# A minibinder for a bacterial P-II family nitrogen regulator

The surface covered by this binder lay where a helix of the target, a bacterial P-II family nitrogen regulator, met the neighbouring β-strands. It mixed charged side chains with small nonpolar patches and exposed backbone.

Target sequence: MKLIVAIIRPHRLEEVRRTLNEIGVGGMTVSEVRGAGRQKGQVERYRGSEYTVDLLAKCKLEVAVPDELCEEAVGAISRGASTGEIGDGKIFILPLEDAVRIRTGERGGDSL

Starting binder, 63 residues: NEYEDRYGTLIVRGLIAKQAGKKDEVKEIYNILKQAIKEHEKDKFLSDDFYKGLKKNAKFLSQ

Folding the sequences together gives this model.
Amino acid sequence: MKLIVAIIRPHRLEEVRRTLNEIGVGGMTVSEVRGAGRQKGQVERYRGSEYTVDLLAKCKLEVAVPDELCEEAVGAISRGASTGEIGDGKIFILPLEDAVRIRTGERGGDSL
Amino acid sequence: NEYEDRYGTLIVRGLIAKQAGKKDEVKEIYNILKQAIKEHEKDKFLSDDFYKGLKKNAKFLSQ
């Protein structure tokens, strides 16, 4: 199993939700976050110096998938989130040792 | 662009509110996004990519 953590532009959220649903991935957690990546926020000149000013609004997605679905899920997120510009975000792929559905106690793939 | 930052925050909050069944909050957010769409169409102030995404998310919130 993998845990996919994606940081994306907020306005791409519905498109990513749709592309994940198309491959049969419907379960996801969404968080409002602030990010300072390789894109610069507002840049101000002051006495010949430049300053990076702000953290930007981003959306964090968390999706647990079986190993065999991971590359397809990454592809779906990439298609929905990509504008081609600096600041499109990043996808983290973490090994997931186990998962437990609280209601039933089902484990691993059965809990997904 | 500080407008995209503000409306991006509202997009995420709107979808969270919709999932939580908070219909009044969703309607309030939808009305703000709808007004932003109208203002952009009169005098452009958002990037094309953001504007397209704003419309898609607003449509989803209205359902």
């Amino acid at each position: 199993m993998k845990l996919i953590v994606a940081i994306i532009r907020p306005h791409r959220l519905e498109e990513v939700r749709r592309t994940l649903n198309e491959i049969g991935v419907g379960g996801m957690t969404v968080s409002e976050v602030r990010g300072a990546g390789r894109q610069k926020g507002q840049v101000e000149r002051y006495r010949g110096s430049e300053y990076t000013v702000d953290l930007l609004a981003k959306c964090k997605l968390e999706v647990a998938v079986p190993d065999e679905l991971c590359e397809e899920a990454v592809g779906a997120i990439s298609r929905g989130a990509s504008t081609g510009e600096i600041g499109d975000g990043k996808i983290f792929i973490l090994p997931l040792e186990d998962a437990v559905r609280i209601r039933t106690g089902e484990r691993g793939g059965d809990s997904l | 662009n500080e407008y995209e930052d503000r409306y991006g925050t509202l997009i995420v909050r709107g979808l969270i509110a919709k999932q939580a069944g908070k219909k009044d909050e969703v309607k309030e957010i939808y009305n703000i996004l709808k007004q932003a769409i109208k203002e952009h169409e009169k005098d452009k102030f958002l990037s094309d990519d953001f504007y397209k995404g704003l419309k898609k998310n607003a449509k989803f919130l209205s359902q």

The binder's first helix reached from E32 and R34 on a target strand to P10, H11 and L13 on the target helix. Its third helix met target H11, R12, E14, E15 and R17, along with loop residue T83.

All structures and binding outcomes here came from computation, not from measurement. Each variant was made from, and compared with, the template, meaning the best design up to that point.

## Around the start of the target helix

The first variant carried G8->A, and computed binding went down sharply. Binder G8, in the first helix, had only grazed target P10, and with alanine the binder could not be placed reliably. Glycine has no side chain, so it may have allowed an approach too close for even a methyl group.

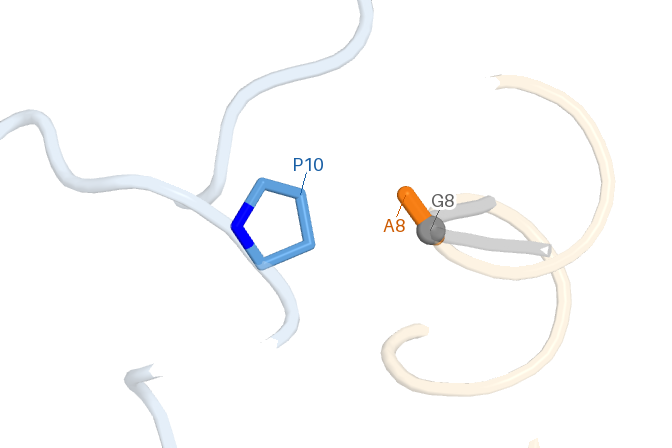
G8->A beside target P10, with the old side chain in gray, the new one in orange and the target in blue. These views use one predicted model apiece and draw its polar contacts as dashes; the text counts only contacts that most of the models share.

Pairing I16->L with D49->E gave a much poorer predicted binder. Binder I16 had lightly touched target V30, while D49, in the third helix, had hydrogen-bonded to target H11, formed a salt bridge with R12 and rested against T83. No dependable complex emerged. Glutamate kept the charge but may have carried it too far out, although the two mutations were not separated.

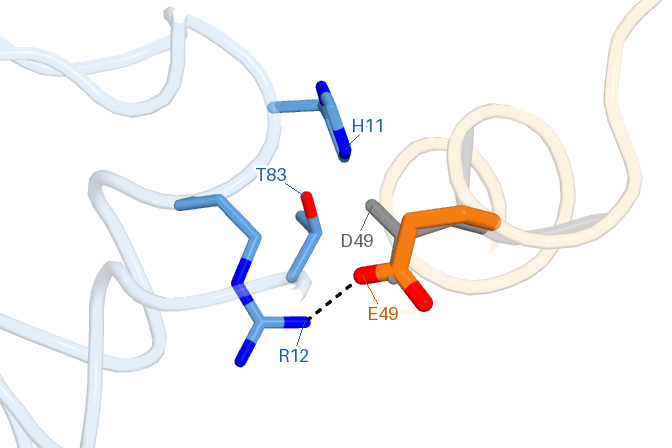
D49->E with target H11, R12 and T83.

With D49->M alone, the design was predicted to bind far more weakly. Methionine had no carboxylate to offer target H11 and R12, and the binder's position became uncertain. This single change suggested that the aspartate's polar contacts helped anchor the third helix.

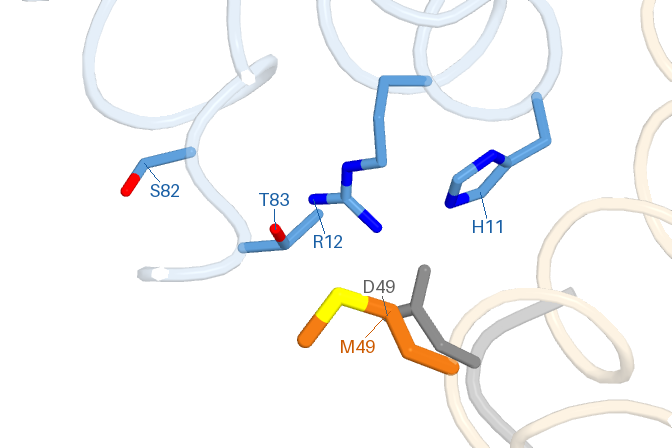
D49->M with target H11, R12, S82 and T83.

The next variant combined D5->F, R13->K and N57->L, and computed binding fell steeply. Binder D5 had paired with target R34 and hydrogen-bonded to the backbone of A57, binder R13 had paired with target E32, and binder N57 had hydrogen-bonded to the backbone of target H11 and E14. Lysine preserved a positive charge, but the phenylalanine and leucine side chains could not form hydrogen bonds. No convincing arrangement was found, and no single mutation could be blamed.

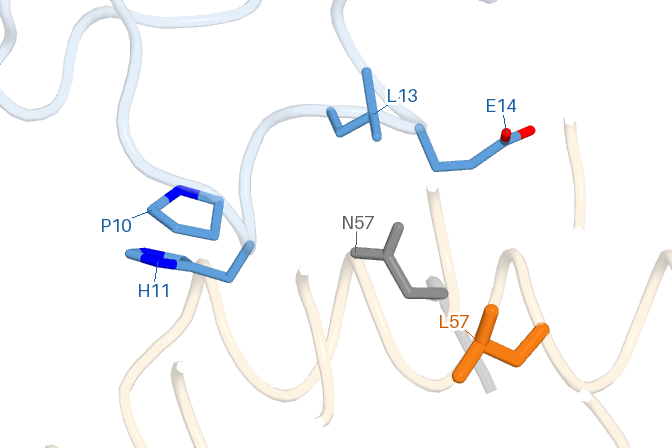
N57->L, with the variant laid onto the template's pose, near target P10, H11, L13 and E14.

Together, D49->P, F50->V and L54->F made a far poorer predicted binder. All three original residues had met target H11: D49 by a hydrogen bond, F50 by packing and L54 only marginally. The variant had no well-defined placement. Proline removed the aspartate's charge and may also have distorted the third helix, though its share of the loss was unknown.

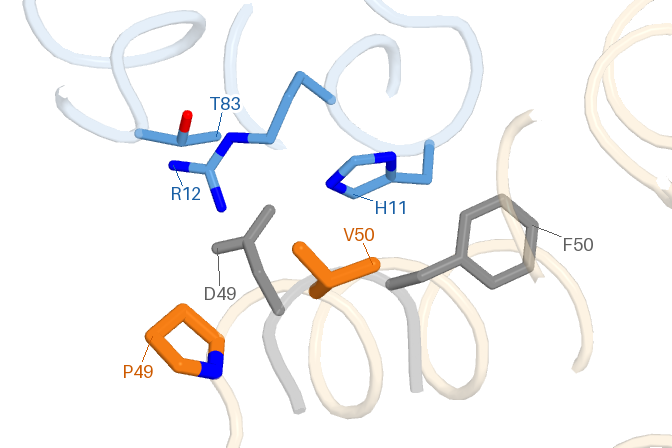
D49->P and F50->V with target H11, R12 and T83.

## Along the charged face of the target helix

L15->R with F60->Y sent computed binding down a long way. At binder position 15, arginine kept leucine's contact with target L13 and added packing and a salt bridge with E14, but it also came close to the positive R17. Binder Y60 touched target E14 without reaching R17, as phenylalanine had. Binder K56 gained contact with target E14, while N57 lost its hydrogen bond to that residue's backbone. Repulsion and the lost bond plausibly outweighed the new salt bridge.

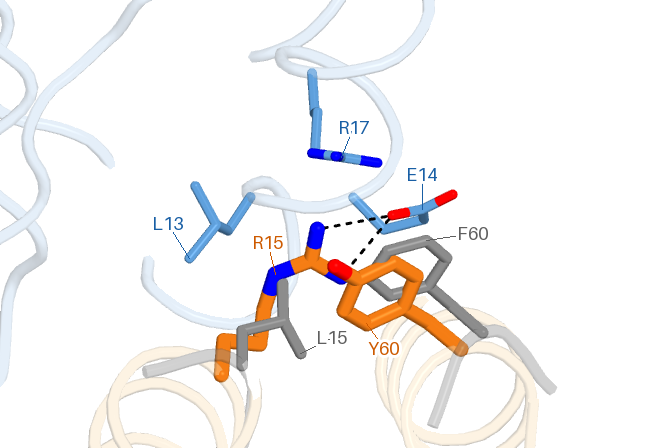
L15->R and F60->Y with target L13, E14 and R17.

K56->I with F60->Y sent computed binding up, and this variant became the template. Binder K56 had formed a salt bridge with target E15, whereas isoleucine lay against both E14 and E15. Tyrosine kept phenylalanine's contacts with target E14 and R17. Exposed salt bridges compete with water, so covering the glutamates' nonpolar stems may have been worth more, although this variant alone could not assign the credit.

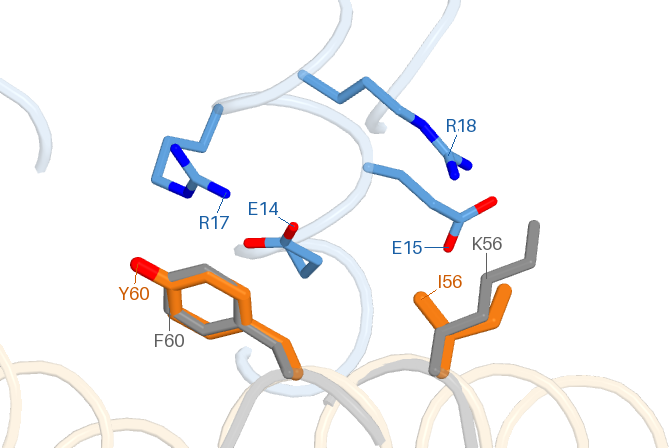
K56->I and F60->Y with target E14, E15, R17 and R18.

## The side chains surrounding target H11

A variant bearing F50->R was predicted to bind much more weakly. The ring of binder F50 had rested on target H11, and with arginine no trustworthy complex was obtained. A flexible, charged side chain was probably a poor substitute for an aromatic surface against the histidine.

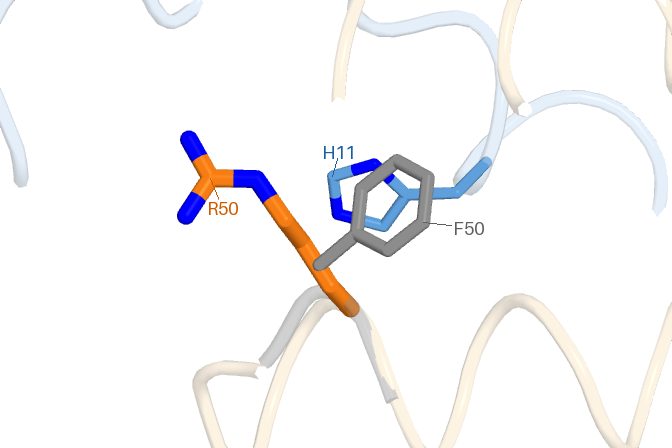
F50->R beside target H11.

After I11->V, D49->V and Y60->W, computed binding dropped heavily. Binder I11 had packed against target H11, D49 had engaged target H11, R12 and T83, and Y60 had covered target E14 and R17. The new contacts were too uncertain to read. Losing the aspartate could have been enough, judging from D49->M, but the other mutations may have contributed.

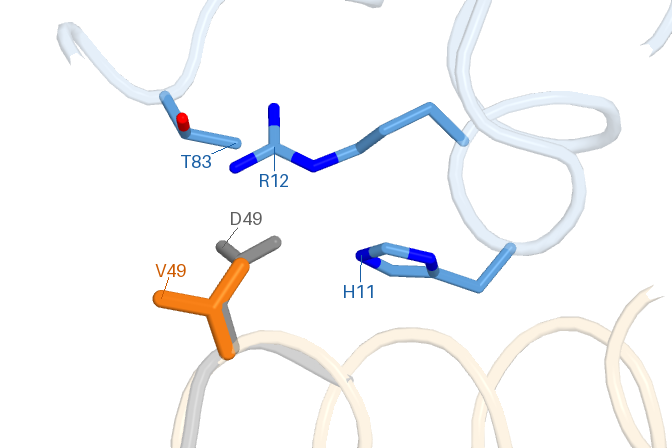
D49->V, with the variant laid onto the template's pose, near target H11, R12 and T83.

The combination of L54->E and N57->L produced a much poorer predicted binder. Binder L54 had brushed target H11 and N57 had bonded to the target backbone, but neither replacement held a steady contact. The binder shifted, bringing its E4 against target V53 and L56 and its L15 against target P10. Meanwhile, binder D5, I11 and V12 lost their respective contacts with target A57, H11 and C59. Changes in the third helix had thus disturbed the first, perhaps because the asparagine had helped align the whole binder.

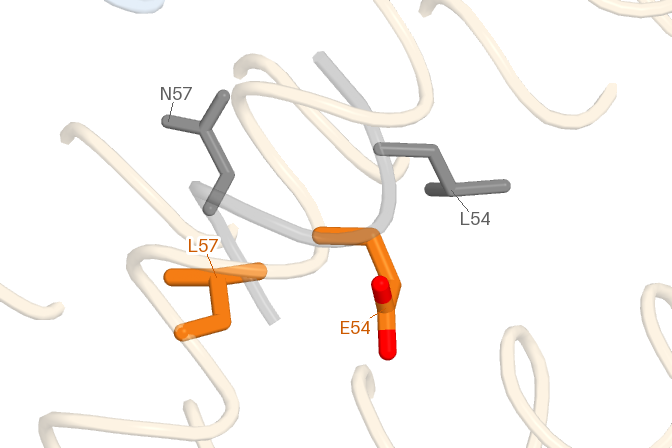
L54->E and N57->L, with the old binder laid onto the new pose and no target residue close enough to draw.

## Across target H11, L13 and the adjoining glutamates

L15->I and I56->L left computed binding about the same, and the template was kept. In the template, binder L15 touched target L13 and V30. Isoleucine retained only L13, but binder I16 picked up the contact with V30. Binder L56 covered target E14 and E15 just as isoleucine had, so these swaps between isomers seemed to preserve the overall packing.

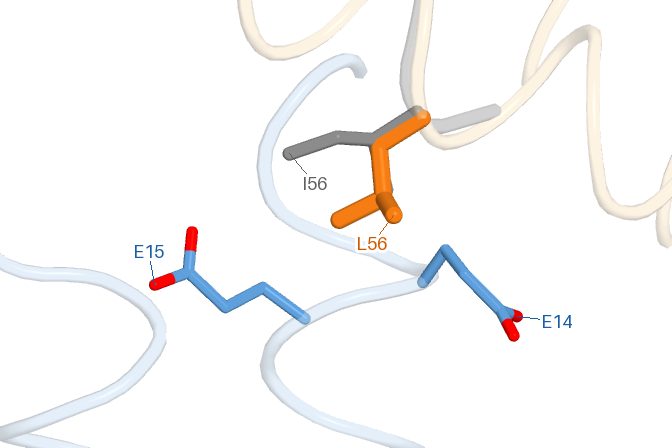
I56->L with target E14 and E15.

With I11->H, the design was predicted to bind far more weakly. Binder I11 had offered a nonpolar surface to target H11, and its replacement left the binder without a reliable placement. The flat, more polar imidazole may have fitted badly or lacked a hydrogen-bonding partner.

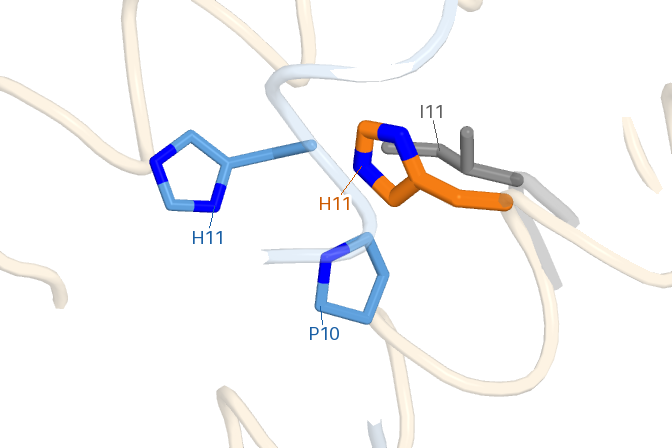
Binder mutation I11->H with target P10 and H11.

L15->M yielded a better predicted binder and was carried forward. Where leucine had touched target L13 and V30, methionine touched L13 and R17. Its long, unbranched side chain could apparently reach along the target helix without bringing a positive charge near R17, as arginine had done.

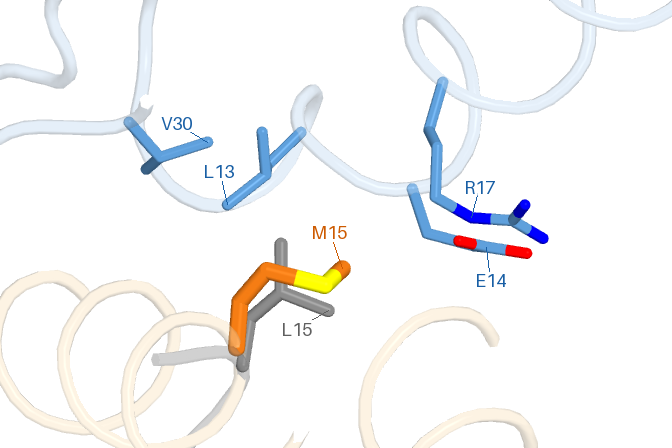
L15->M with target L13, E14, R17 and V30.

## Opposite target E14 and R17

Reverting with Y60->F made no real difference to computed binding, so tyrosine stayed. Both rings lay against target E14 and R17. The hydroxyl therefore appeared dispensable, which pointed to K56->I as the likelier source of the earlier gain.

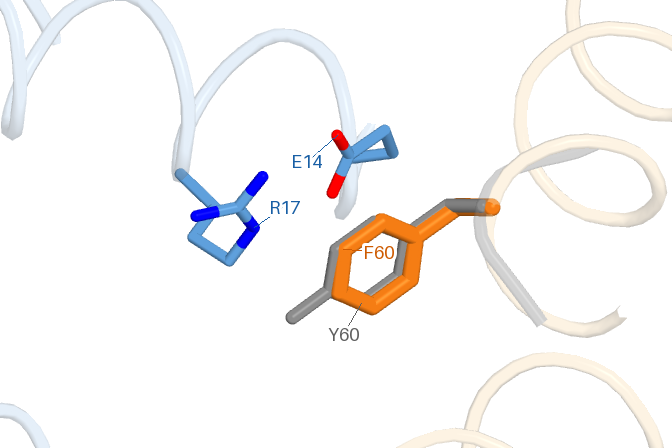
Y60->F with target E14 and R17.

Y60->L, at the same position, lowered computed binding greatly. Leucine still touched target E14 but no longer reached R17. That was the visible difference, though it did not establish that the missing contact caused the drop.

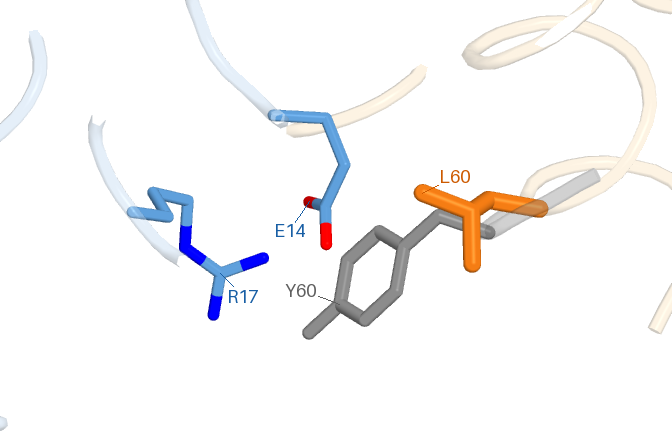
Y60->L with target E14 and R17.

## The target strand and the helix beside it

A variant with T9->S, Q19->M and Y60->A was predicted to bind more tightly and became the template. At binder position 9, the hydrogen bond moved from target R34 to E32. Binder Q19 had only skimmed target M28 and V30, whereas methionine packed against the nonpolar V30, and binder I16 gained contact with target S31.

Binder A60, like leucine before it, touched only target E14, so losing R17 could not by itself explain the leucine result. Closer packing on the strand may have offset a cost at position 60, or alanine may have been easier to accommodate. None of these mutations was tried alone.

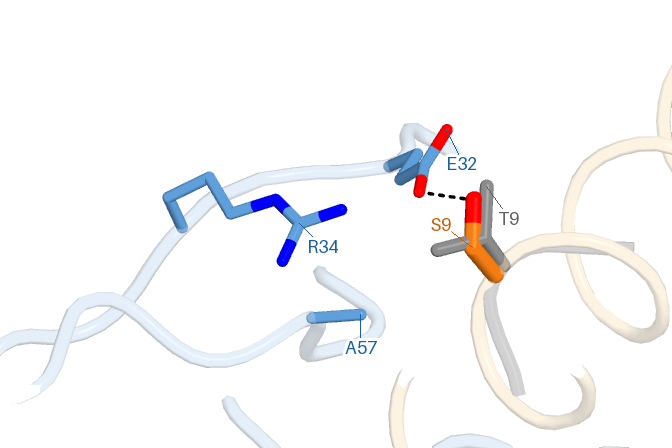
T9->S with target E32, R34 and A57.

G53->A gave a much poorer predicted binder and was not retained. Binder G53, in the third helix, had scarcely met target H11, and alanine now packed against it. However, binder I16 and M19 both lost target V30, and binder D49 lost target T83. The added methyl group probably acted as a wedge, making a local contact at the expense of distant ones.

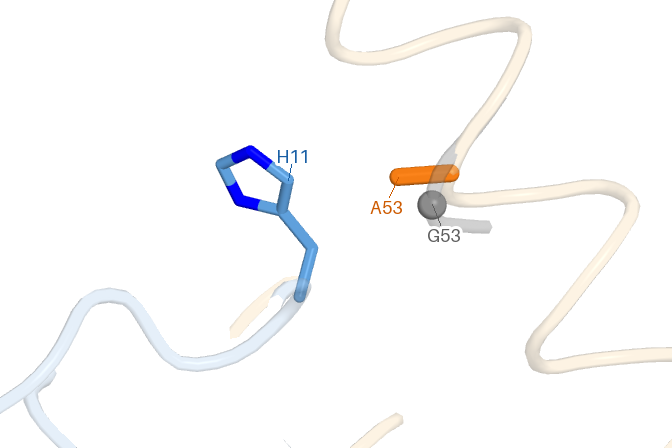
G53->A beside target H11.

## The whole interface

The best design was the variant that introduced T9->S, Q19->M and Y60->A on top of K56->I and L15->M. It was predicted to bind far more tightly than the starting design, with a confidently modelled interface.

Final sequence: NEYEDRYGSLIVRGMIAKMAGKKDEVKEIYNILKQAIKEHEKDKFLSDDFYKGLKINAKALSQ

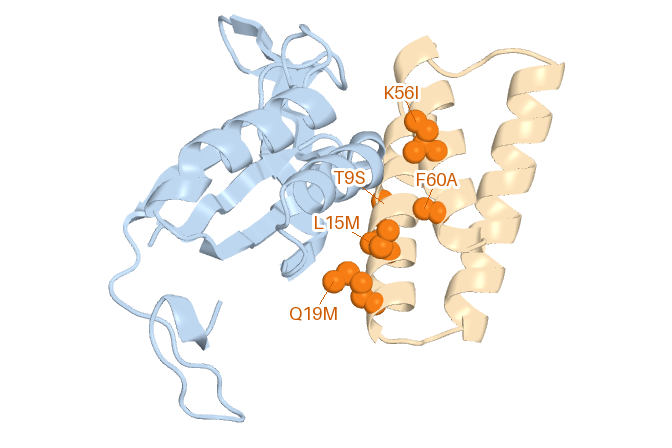
The final complex, with the target in pale blue, the binder in pale orange and side chains that differ from the start as orange spheres.

## What this surface wanted from a binder

The predictions favored a close fit around target H11: nonpolar I11 and aromatic F50 from the binder against the histidine, D49 bonding to it and to target R12, and N57 holding the nearby target backbone. On the strands, the best design kept binder D5 and R13 opposite target R34 and E32, and binder V12 against target P10, E32 and C59. Binder D5, V12, R13 and N57 were never tested individually.

Further out, the predictions favored uncharged packing, with methionine at binder position 15 and isoleucine or leucine at 56. Serine at 9, methionine at 19 and alanine at 60 were supported only as a set. Without that set, position 60 did well with either phenylalanine or tyrosine.

The predictions argued against enlarging binder G8 or G53, replacing D49, putting polar or charged groups at 11 or 50, using leucine at 60 and, less certainly, placing a positive charge near target R17. A new contact offered little predicted benefit when it displaced those already holding the binder in position.